# Minibinder design against a carrier domain-containing protein

The target was a carrier domain-containing protein.

Target sequence: METRVHLPDSEPPATIREVVAALKKQKLIAKHDKQSWGDWINLDGLQTVISIESMSGLTTSATIEQAEGEDDTFSSIIAAFRKLGWSGEDEDGSYAL

Starting minibinder: SQYARAVEESKAMLRELAVELEALAPYAQGGEPGAVRAYDQASGRQRRFQRLLRVSEKWLRIERAQ

A model of the two together, with the target as the first chain:
Amino acid sequence: METRVHLPDSEPPATIREVVAALKKQKLIAKHDKQSWGDWINLDGLQTVISIESMSGLTTSATIEQAEGEDDTFSSIIAAFRKLGWSGEDEDGSYAL
Amino acid sequence: SQYARAVEESKAMLRELAVELEALAPYAQGGEPGAVRAYDQASGRQRRFQRLLRVSEKWLRIERAQ
């Protein structure tokens, strides 16, 4: 399952370091994995992954690719993004996390 | 500044995406499934980098005004 999240335009862009730090505060073993085709945050020991669209370490959007059976992990990721002030995004628009 | 670098890199990415979208458009319009998927992915990336560019430009201007 894919969940899109973004930072409202009223806020300065987040750094990838801030996103990783927020995930670590939720007890996730998060590591930034920079690839030529994109930036990822891998969660050690888990199948759920986060893709981040960024330039020069700044980001306003991410996608959570939730693995089956990892609902507690997903809840922890959502809590991290909520604390950063991010919102969810779907076809109907923006919604509070 | 980090905002200035993000602005320049986002503009470069958006120029590349515009070229990719233009190249894919005739095949996606023709319904070729791989081209439709590639076009949709590039369009999504374009919207998200346009947002990053817009926000980075705003905060660069705020930074320079202080």

All structures and effects on binding described here were computed, not measured.

Variant 1 was p.Glu9Ile + p.Ser10Tyr, in the binder's first helix. Glu9 had rested against target Met55 and hydrogen-bonded to target Ser56, while Ser10 had only grazed that methionine. Here the edits sharply lowered predicted binding. No reliable complex emerged, possibly because the bulkier side chains crowded the target's Met55 loop. The starting design remained the template.

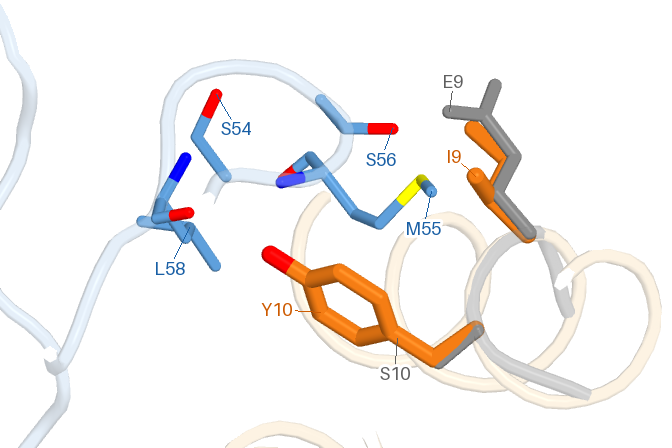
Variant p.Glu9Ile + p.Ser10Tyr is laid onto the template's pose near target Met55 and Ser56, with old side chains gray, new ones orange and target residues blue. Here and below, any dashes link polar atoms that lie close in one sampled model; a bond that most other predictions lack is treated as absent in the text.

Variant 2, p.Arg5Glu + p.Arg54Ile, removed an arginine from each helix. Arg5 had brushed target Ser56, and Arg54 had formed a salt bridge with target Asp9. Per the model, the pair probably did little to alter affinity, and the template was kept. Glu5 stayed marginal, Ile54 found no lasting partner, and the bonds from binder Glu9 to target Ser56 and binder Arg51 to target Asp9 also disappeared. These polar links therefore seemed dispensable.

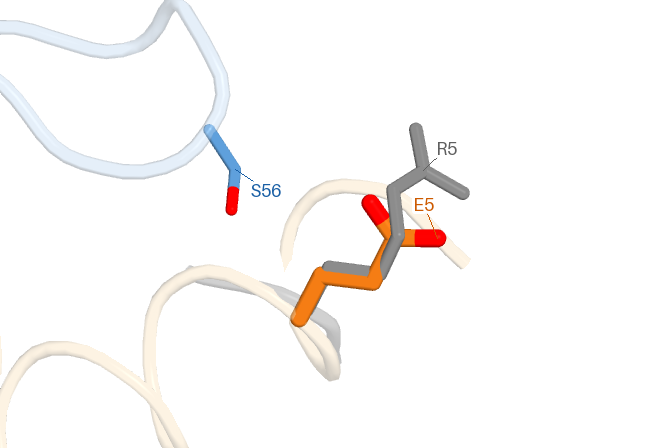
The edit p.Arg5Glu is shown beside target Ser56.

Variant 3 combined p.Glu9Leu + p.Leu52Val. Glu9 had touched target Met55 and Ser56, and Leu52, in the second helix, had nestled among target Pro13, Ser54, Met55, Leu58 and Thr59. Once these edits were made, the modelled interaction was severely undermined. The binder could not be placed with confidence. Valine, shorter and less suited to a helix, may have underfilled this central site, though the edit at position 9 could also have contributed.

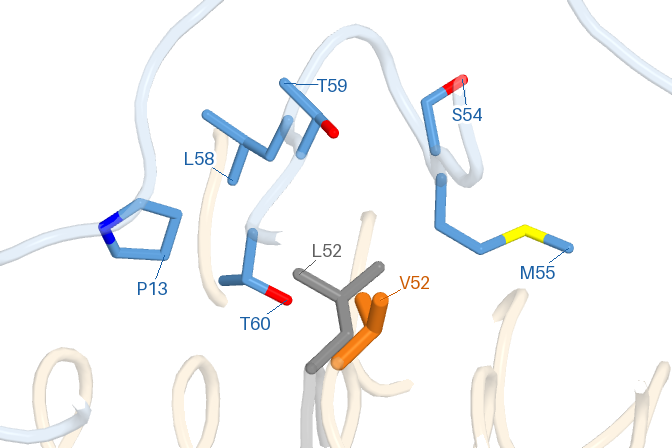
The edit p.Leu52Val is shown among target Pro13, Met55, Leu58 and Thr59.

Variant 4 was p.Arg51Ala + p.Leu52Ser. Arg51 had lain against target His6 and paired with target Asp9 and Glu89, next to Leu52 in its largely nonpolar site. Here is what the pair did to this binder: it greatly lowered predicted affinity. No dependable binding mode remained, plausibly because the small replacements gave up both charge pairing and hydrophobic packing at the middle of the interface.

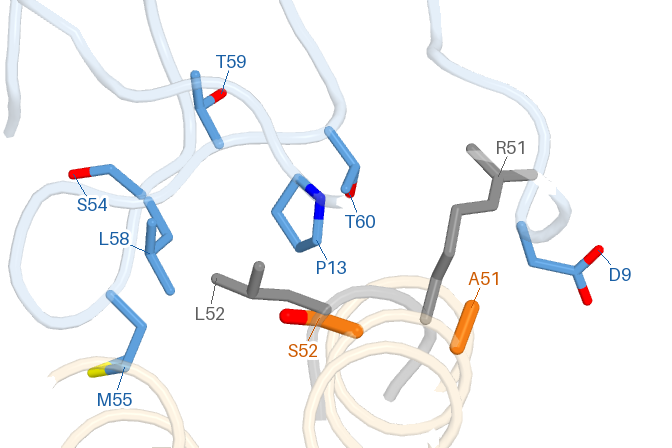
The edits p.Arg51Ala + p.Leu52Ser appear with target Asp9, Pro13, Met55 and Leu58.

Variant 5 introduced p.Ser10Val + p.Trp59Leu. Binder Ser10 had scarcely reached target Met55, whereas Trp59, late in the second helix, had covered target Glu11, Pro12 and Pro13 and hydrogen-bonded to the Glu11 backbone. Here the edits lowered computed binding and were not kept. The binder's placement was uncertain. Proline rings pack well against aromatic faces, so losing the ring at position 59 was the likelier cause.

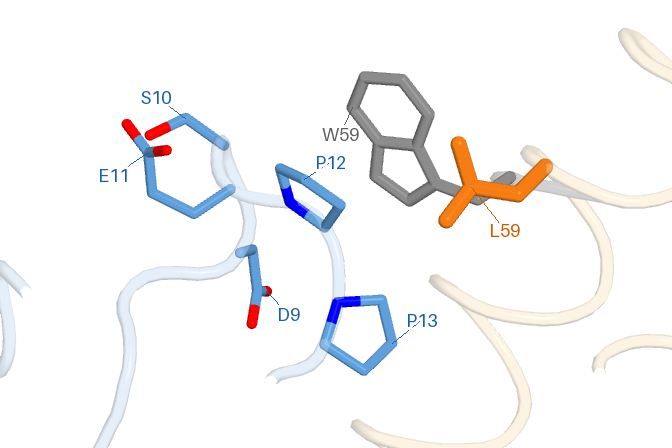
The edit p.Trp59Leu is shown with target Glu11, Pro12 and Pro13.

Variant 6 was p.Ser56Leu + p.Trp59Phe. Binder Ser56 had made glancing contact with target Pro13 and Leu58, a helical turn from Trp59 on the target's prolines. Per the model, these edits probably boosted affinity, and the variant became the template. Leu56 settled against target Leu58, while Phe59 still covered target Glu11 to Pro13 without tryptophan's hydrogen bond. Binder Leu52 traded target Leu58 for Thr60, and binder Arg51 lost its bridge to target Asp9. Added nonpolar packing beside a retained aromatic ring may have explained the gain, but neither edit was tested alone.

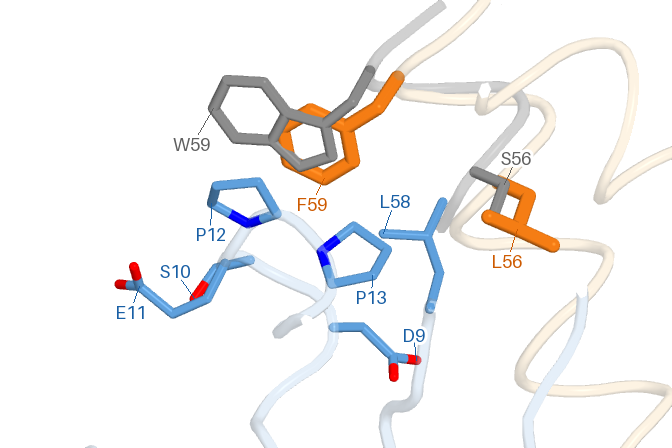
The edits p.Ser56Leu + p.Trp59Phe appear with target Glu11, Pro12, Pro13 and Leu58.

Variant 7 made p.Leu52Met + p.Val55Met. In the new template, Leu52 had contacted target Ser54, Met55, Thr59 and Thr60, and Val55 had met target Asp9 and Pro13. Once both methionines were in place, the predicted interaction was strengthened, and they were carried forward. Binder Met52 lay against target Met55, Thr59 and Thr60, and binder Met55 against target Asp9 and Thr60. Binder Arg51 regained its bridge to Asp9, and binder Leu56 moved from target Leu58 to Pro13. Long, flexible side chains perhaps fitted this surface better than branched ones.

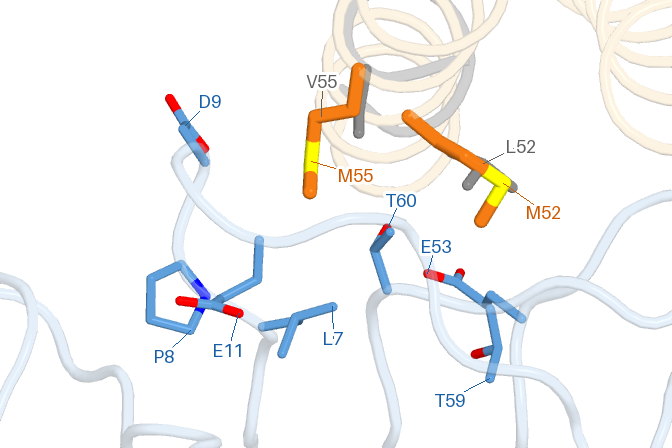
The edits p.Leu52Met + p.Val55Met appear with target Leu7, Asp9, Thr59 and Thr60.

Variant 8 was p.Ala12Val + p.Arg51Asn. Ala12, in the first helix, had no regular target partner. Arg51 had leaned on target His6, hydrogen-bonded to the Leu7 backbone and paired with Asp9. The effect on this binder was a large fall in predicted affinity. Neither new residue held a contact, and new links from binder Arg47 to target Glu89, and from binder Arg54 and Lys58 to target Asp9, did not compensate. Asparagine was probably too short to replace arginine's combined packing and polar bonding.

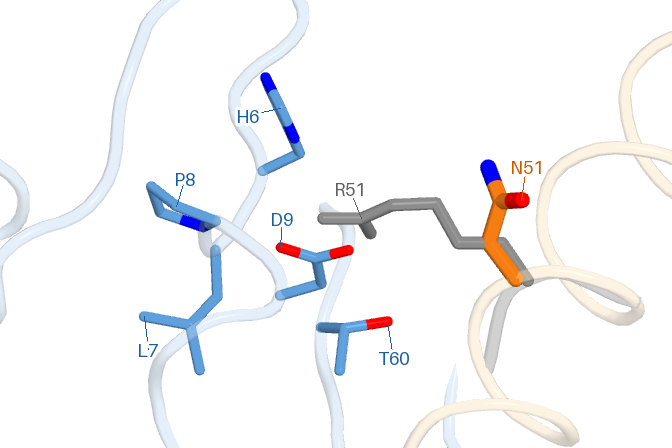
The edit p.Arg51Asn is shown with target His6, Leu7 and Asp9.

Variant 9 paired p.Ala6Glu + p.Arg45Ala. Ala6, in the first helix, had sat against target Met55, and Arg45, in the second, had just reached target Glu53. Here the edits greatly reduced expected binding. The model gave no trustworthy arrangement to inspect. A larger, charged residue may have been poorly accommodated beside the methionine, and removing a positive charge near Glu53 could have added to the cost.

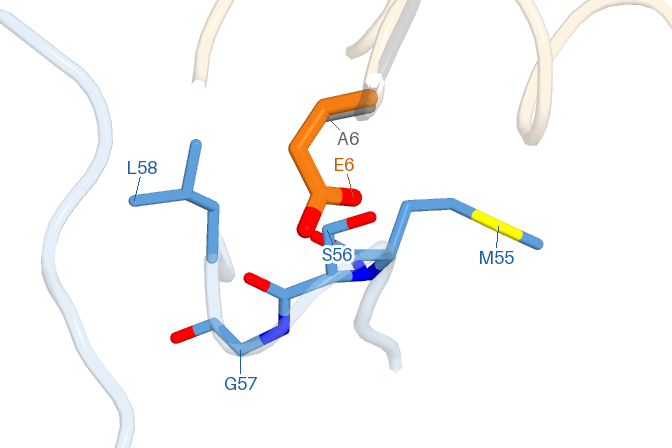
The edit p.Ala6Glu is laid onto the template's pose near target Met55, Ser56 and Leu58.

Variant 10 was p.Gln2Ile + p.Glu9Ala, both in the first helix. Gln2 had touched target Leu58, Glu9 had touched target Met55, and both had hydrogen-bonded to target Ser56. Per the model, affinity was probably about unchanged, so the template stood. Ile2 still met Leu58, but Ala9 hardly reached the target. Binder Tyr3 left target Pro13, while binder Arg47 gained a salt bridge to target Glu89. The Ser56 hydrogen bonds thus appeared inessential, although the new bridge might have offset their loss.

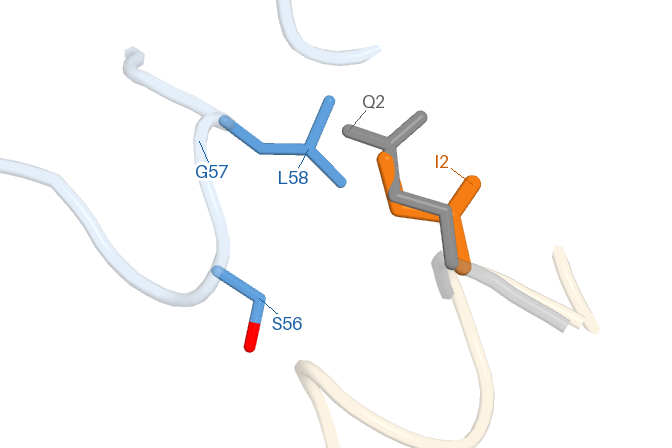
The edit p.Gln2Ile is shown with target Ser56, Gly57 and Leu58.

Variant 11 carried p.Arg51Tyr + p.Met52His. Arg51 had engaged target His6, Leu7 and Asp9, and Met52 had lain across target Met55, Thr59 and Thr60. Once these rings were introduced, the computed interaction was badly weakened. No convincing complex was found. Tyrosine lacks arginine's charge and histidine is stiffer and more polar than methionine, so either could have spoiled the fit.

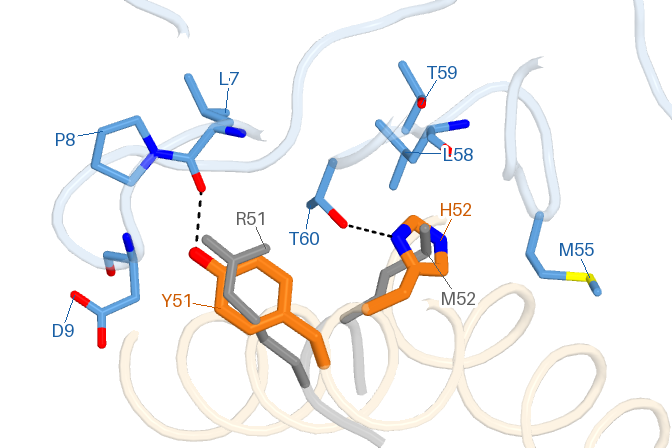
The edits p.Arg51Tyr + p.Met52His appear with target Leu7, Asp9, Met55 and Thr60.

Variant 12 was p.Ala6Gln + p.Phe59Lys. Ala6 had adjoined target Met55, and Phe59 had covered target Glu11, Pro12 and Pro13. Here is what these edits did: they cut predicted affinity steeply. The bound geometry was unresolved. Lysine might have suited the nearby glutamate, but it offered the prolines no flat face, and glutamine may have been too large for position 6.

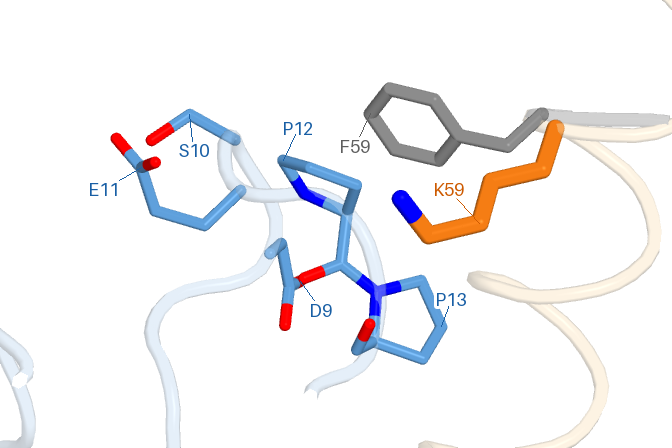
The edit p.Phe59Lys is laid onto the template's pose beside target Glu11, Pro12 and Pro13.

Variant 13 brought p.Met55His + p.Phe59Gln. Binder Met55 had pressed against target Asp9 and Thr60, and Phe59 against target Glu11 to Pro13. Here the edits markedly lowered modelled binding. Yet His55 kept methionine's contacts and added hydrogen bonds to target Asp9 and the Leu7 and Glu11 backbones, while Gln59 still touched the prolines. Binder Glu9 and Arg51 lost their bonds to the target backbone. The contacts alone did not explain so large a drop; the cost of stripping water from polar groups may have outweighed the new bonds.

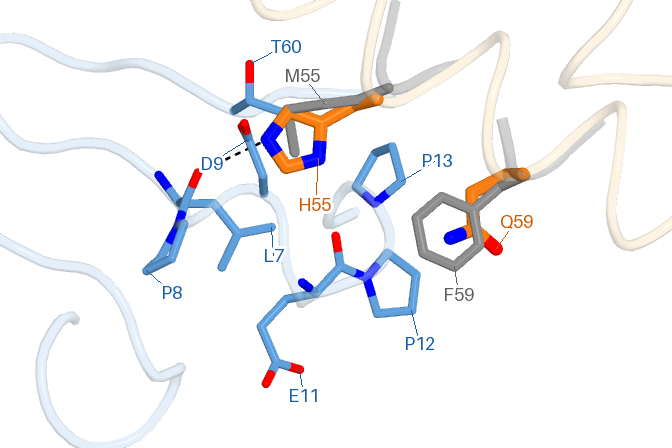
The edits p.Met55His + p.Phe59Gln appear with target Leu7, Asp9, Glu11, Pro12 and Pro13.

Variant 14 was p.Leu56Trp + p.Phe59Ile. Both old residues had rested on target Pro13, with Phe59 extending over Glu11 and Pro12. Per the model, the pair probably lowered affinity a great deal. The binder took no well-defined position. Tryptophan may have overfilled position 56, while isoleucine, like leucine earlier, left position 59 hydrophobic but without a ring.

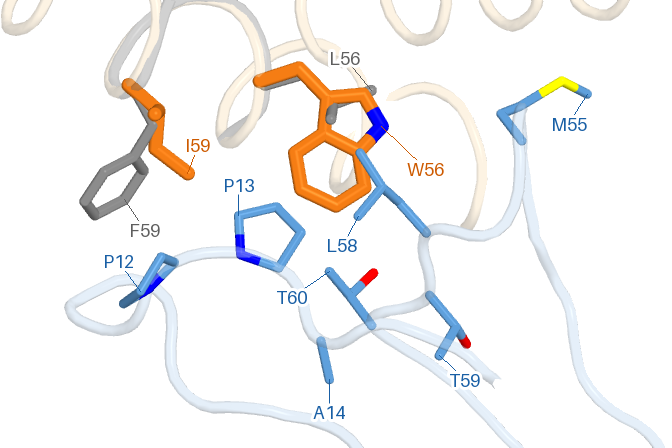
The edits p.Leu56Trp + p.Phe59Ile are laid onto the template's pose near target Pro12, Pro13 and Leu58.

Variant 15 joined p.Met13Gln + p.Phe59Ile. Met13, in the first helix, had leaned against target Met55, and Phe59 against the target's Glu11 to Pro13 stretch. Once these edits were made, the predicted interaction was heavily undermined. Again no credible complex formed. The shared isoleucine in this and the previous variant pointed toward position 59, though a polar residue beside target Met55 could also have hurt.

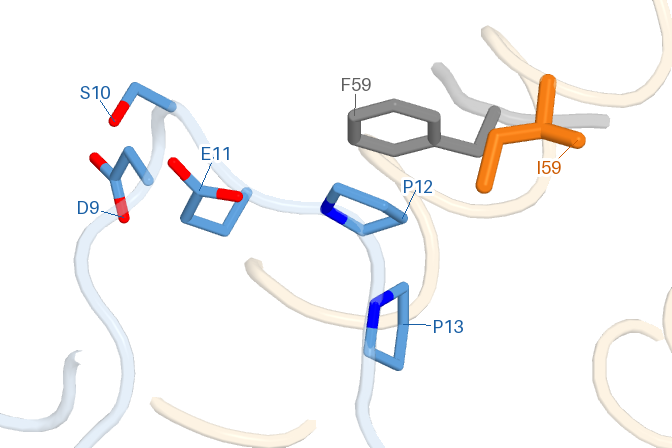
The edit p.Phe59Ile is shown with target Glu11, Pro12 and Pro13.

Variant 16 was p.Met52Asp + p.Met55Asn. Between them, these binder methionines had contacted target Asp9, Met55, Thr59 and Thr60. The consequence for this binder was much lower predicted affinity. New contacts could not be assigned reliably. Short polar side chains probably left the central surface unfilled, and aspartate may also have been repelled by target Asp9 and Glu53.

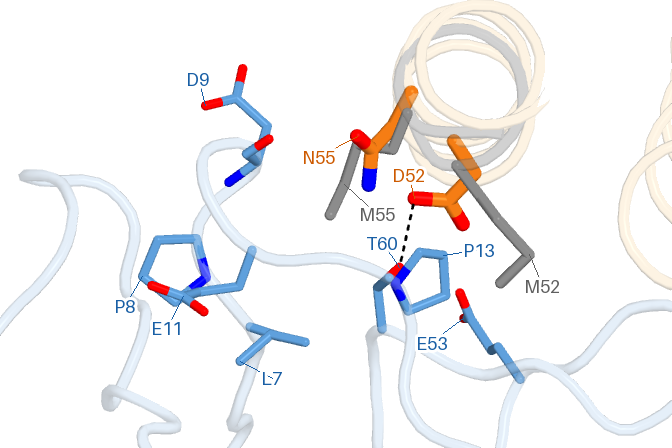
The edits p.Met52Asp + p.Met55Asn appear with target Asp9, Glu53 and Thr60.

Variant 17 combined p.Ser10Val + p.Lys58Arg. Binder Ser10 had only skimmed target Met55, and Lys58, in the second helix, had lightly touched target Asp9 and Ser10. Here the edits raised predicted binding, and both entered the template. Val10 packed against target Met55, Arg58 remained peripheral, and binder Met52 exchanged target Thr59 and Thr60 for Leu58. A modest nonpolar addition beside the target methionine was a plausible reason, although the edits were not separated. The result also suggested that p.Trp59Leu had caused the loss in variant 5.

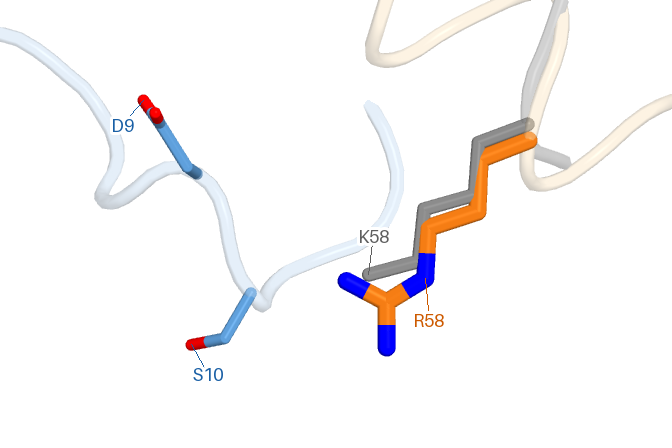
The edit p.Lys58Arg is shown beside target Asp9 and Ser10.

Variant 17 was the best design overall, with a confidently modelled interface and far better predicted binding than the start. It carried p.Ser10Val + p.Leu52Met + p.Val55Met + p.Ser56Leu + p.Lys58Arg + p.Trp59Phe.

Final minibinder: SQYARAVEEVKAMLRELAVELEALAPYAQGGEPGAVRAYDQASGRQRRFQRMLRMLERFLRIERAQ

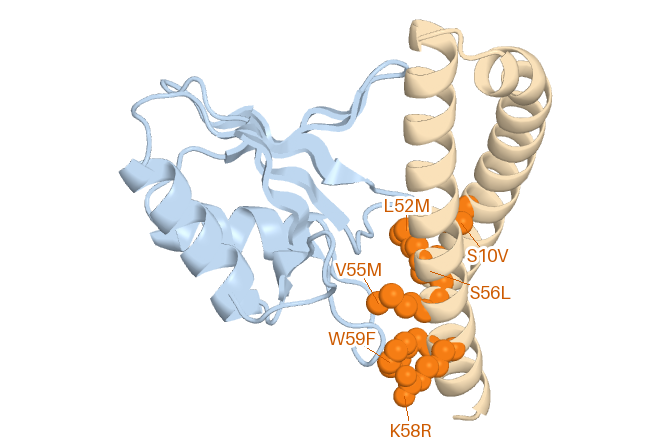
The final complex is shown with the target pale blue, the binder pale orange and side chains that differ from the start as orange spheres.

The predictions favored a nonpolar face on the binder's second helix: an aromatic ring at 59 over target Pro12 and Pro13, leucine at 56 beside Pro13, and flexible methionines at 52 and 55, the former against target Leu58 and the latter against target Leu7, Asp9 and Thr60. Beside that face they favored arginine at 51, reaching target His6, Leu7 and Asp9. Binder Arg47 paired with target Glu89, binder Arg48 and Phe49 met target Glu53, and binder Tyr3 met target Pro13 and Leu58, but these positions were never edited.

On the first helix, the predictions favored surrounding target Met55 with alanine at 6, valine at 10 and methionine at 13. Hydrogen bonds to target Ser56 and the salt bridge from binder position 54 seemed optional. The changes to avoid, each inferred from paired edits, were replacing Arg51, shortening position 52, putting polar residues at 52 or 55, removing the ring at 59, and adding large side chains at 6, 10 or 56.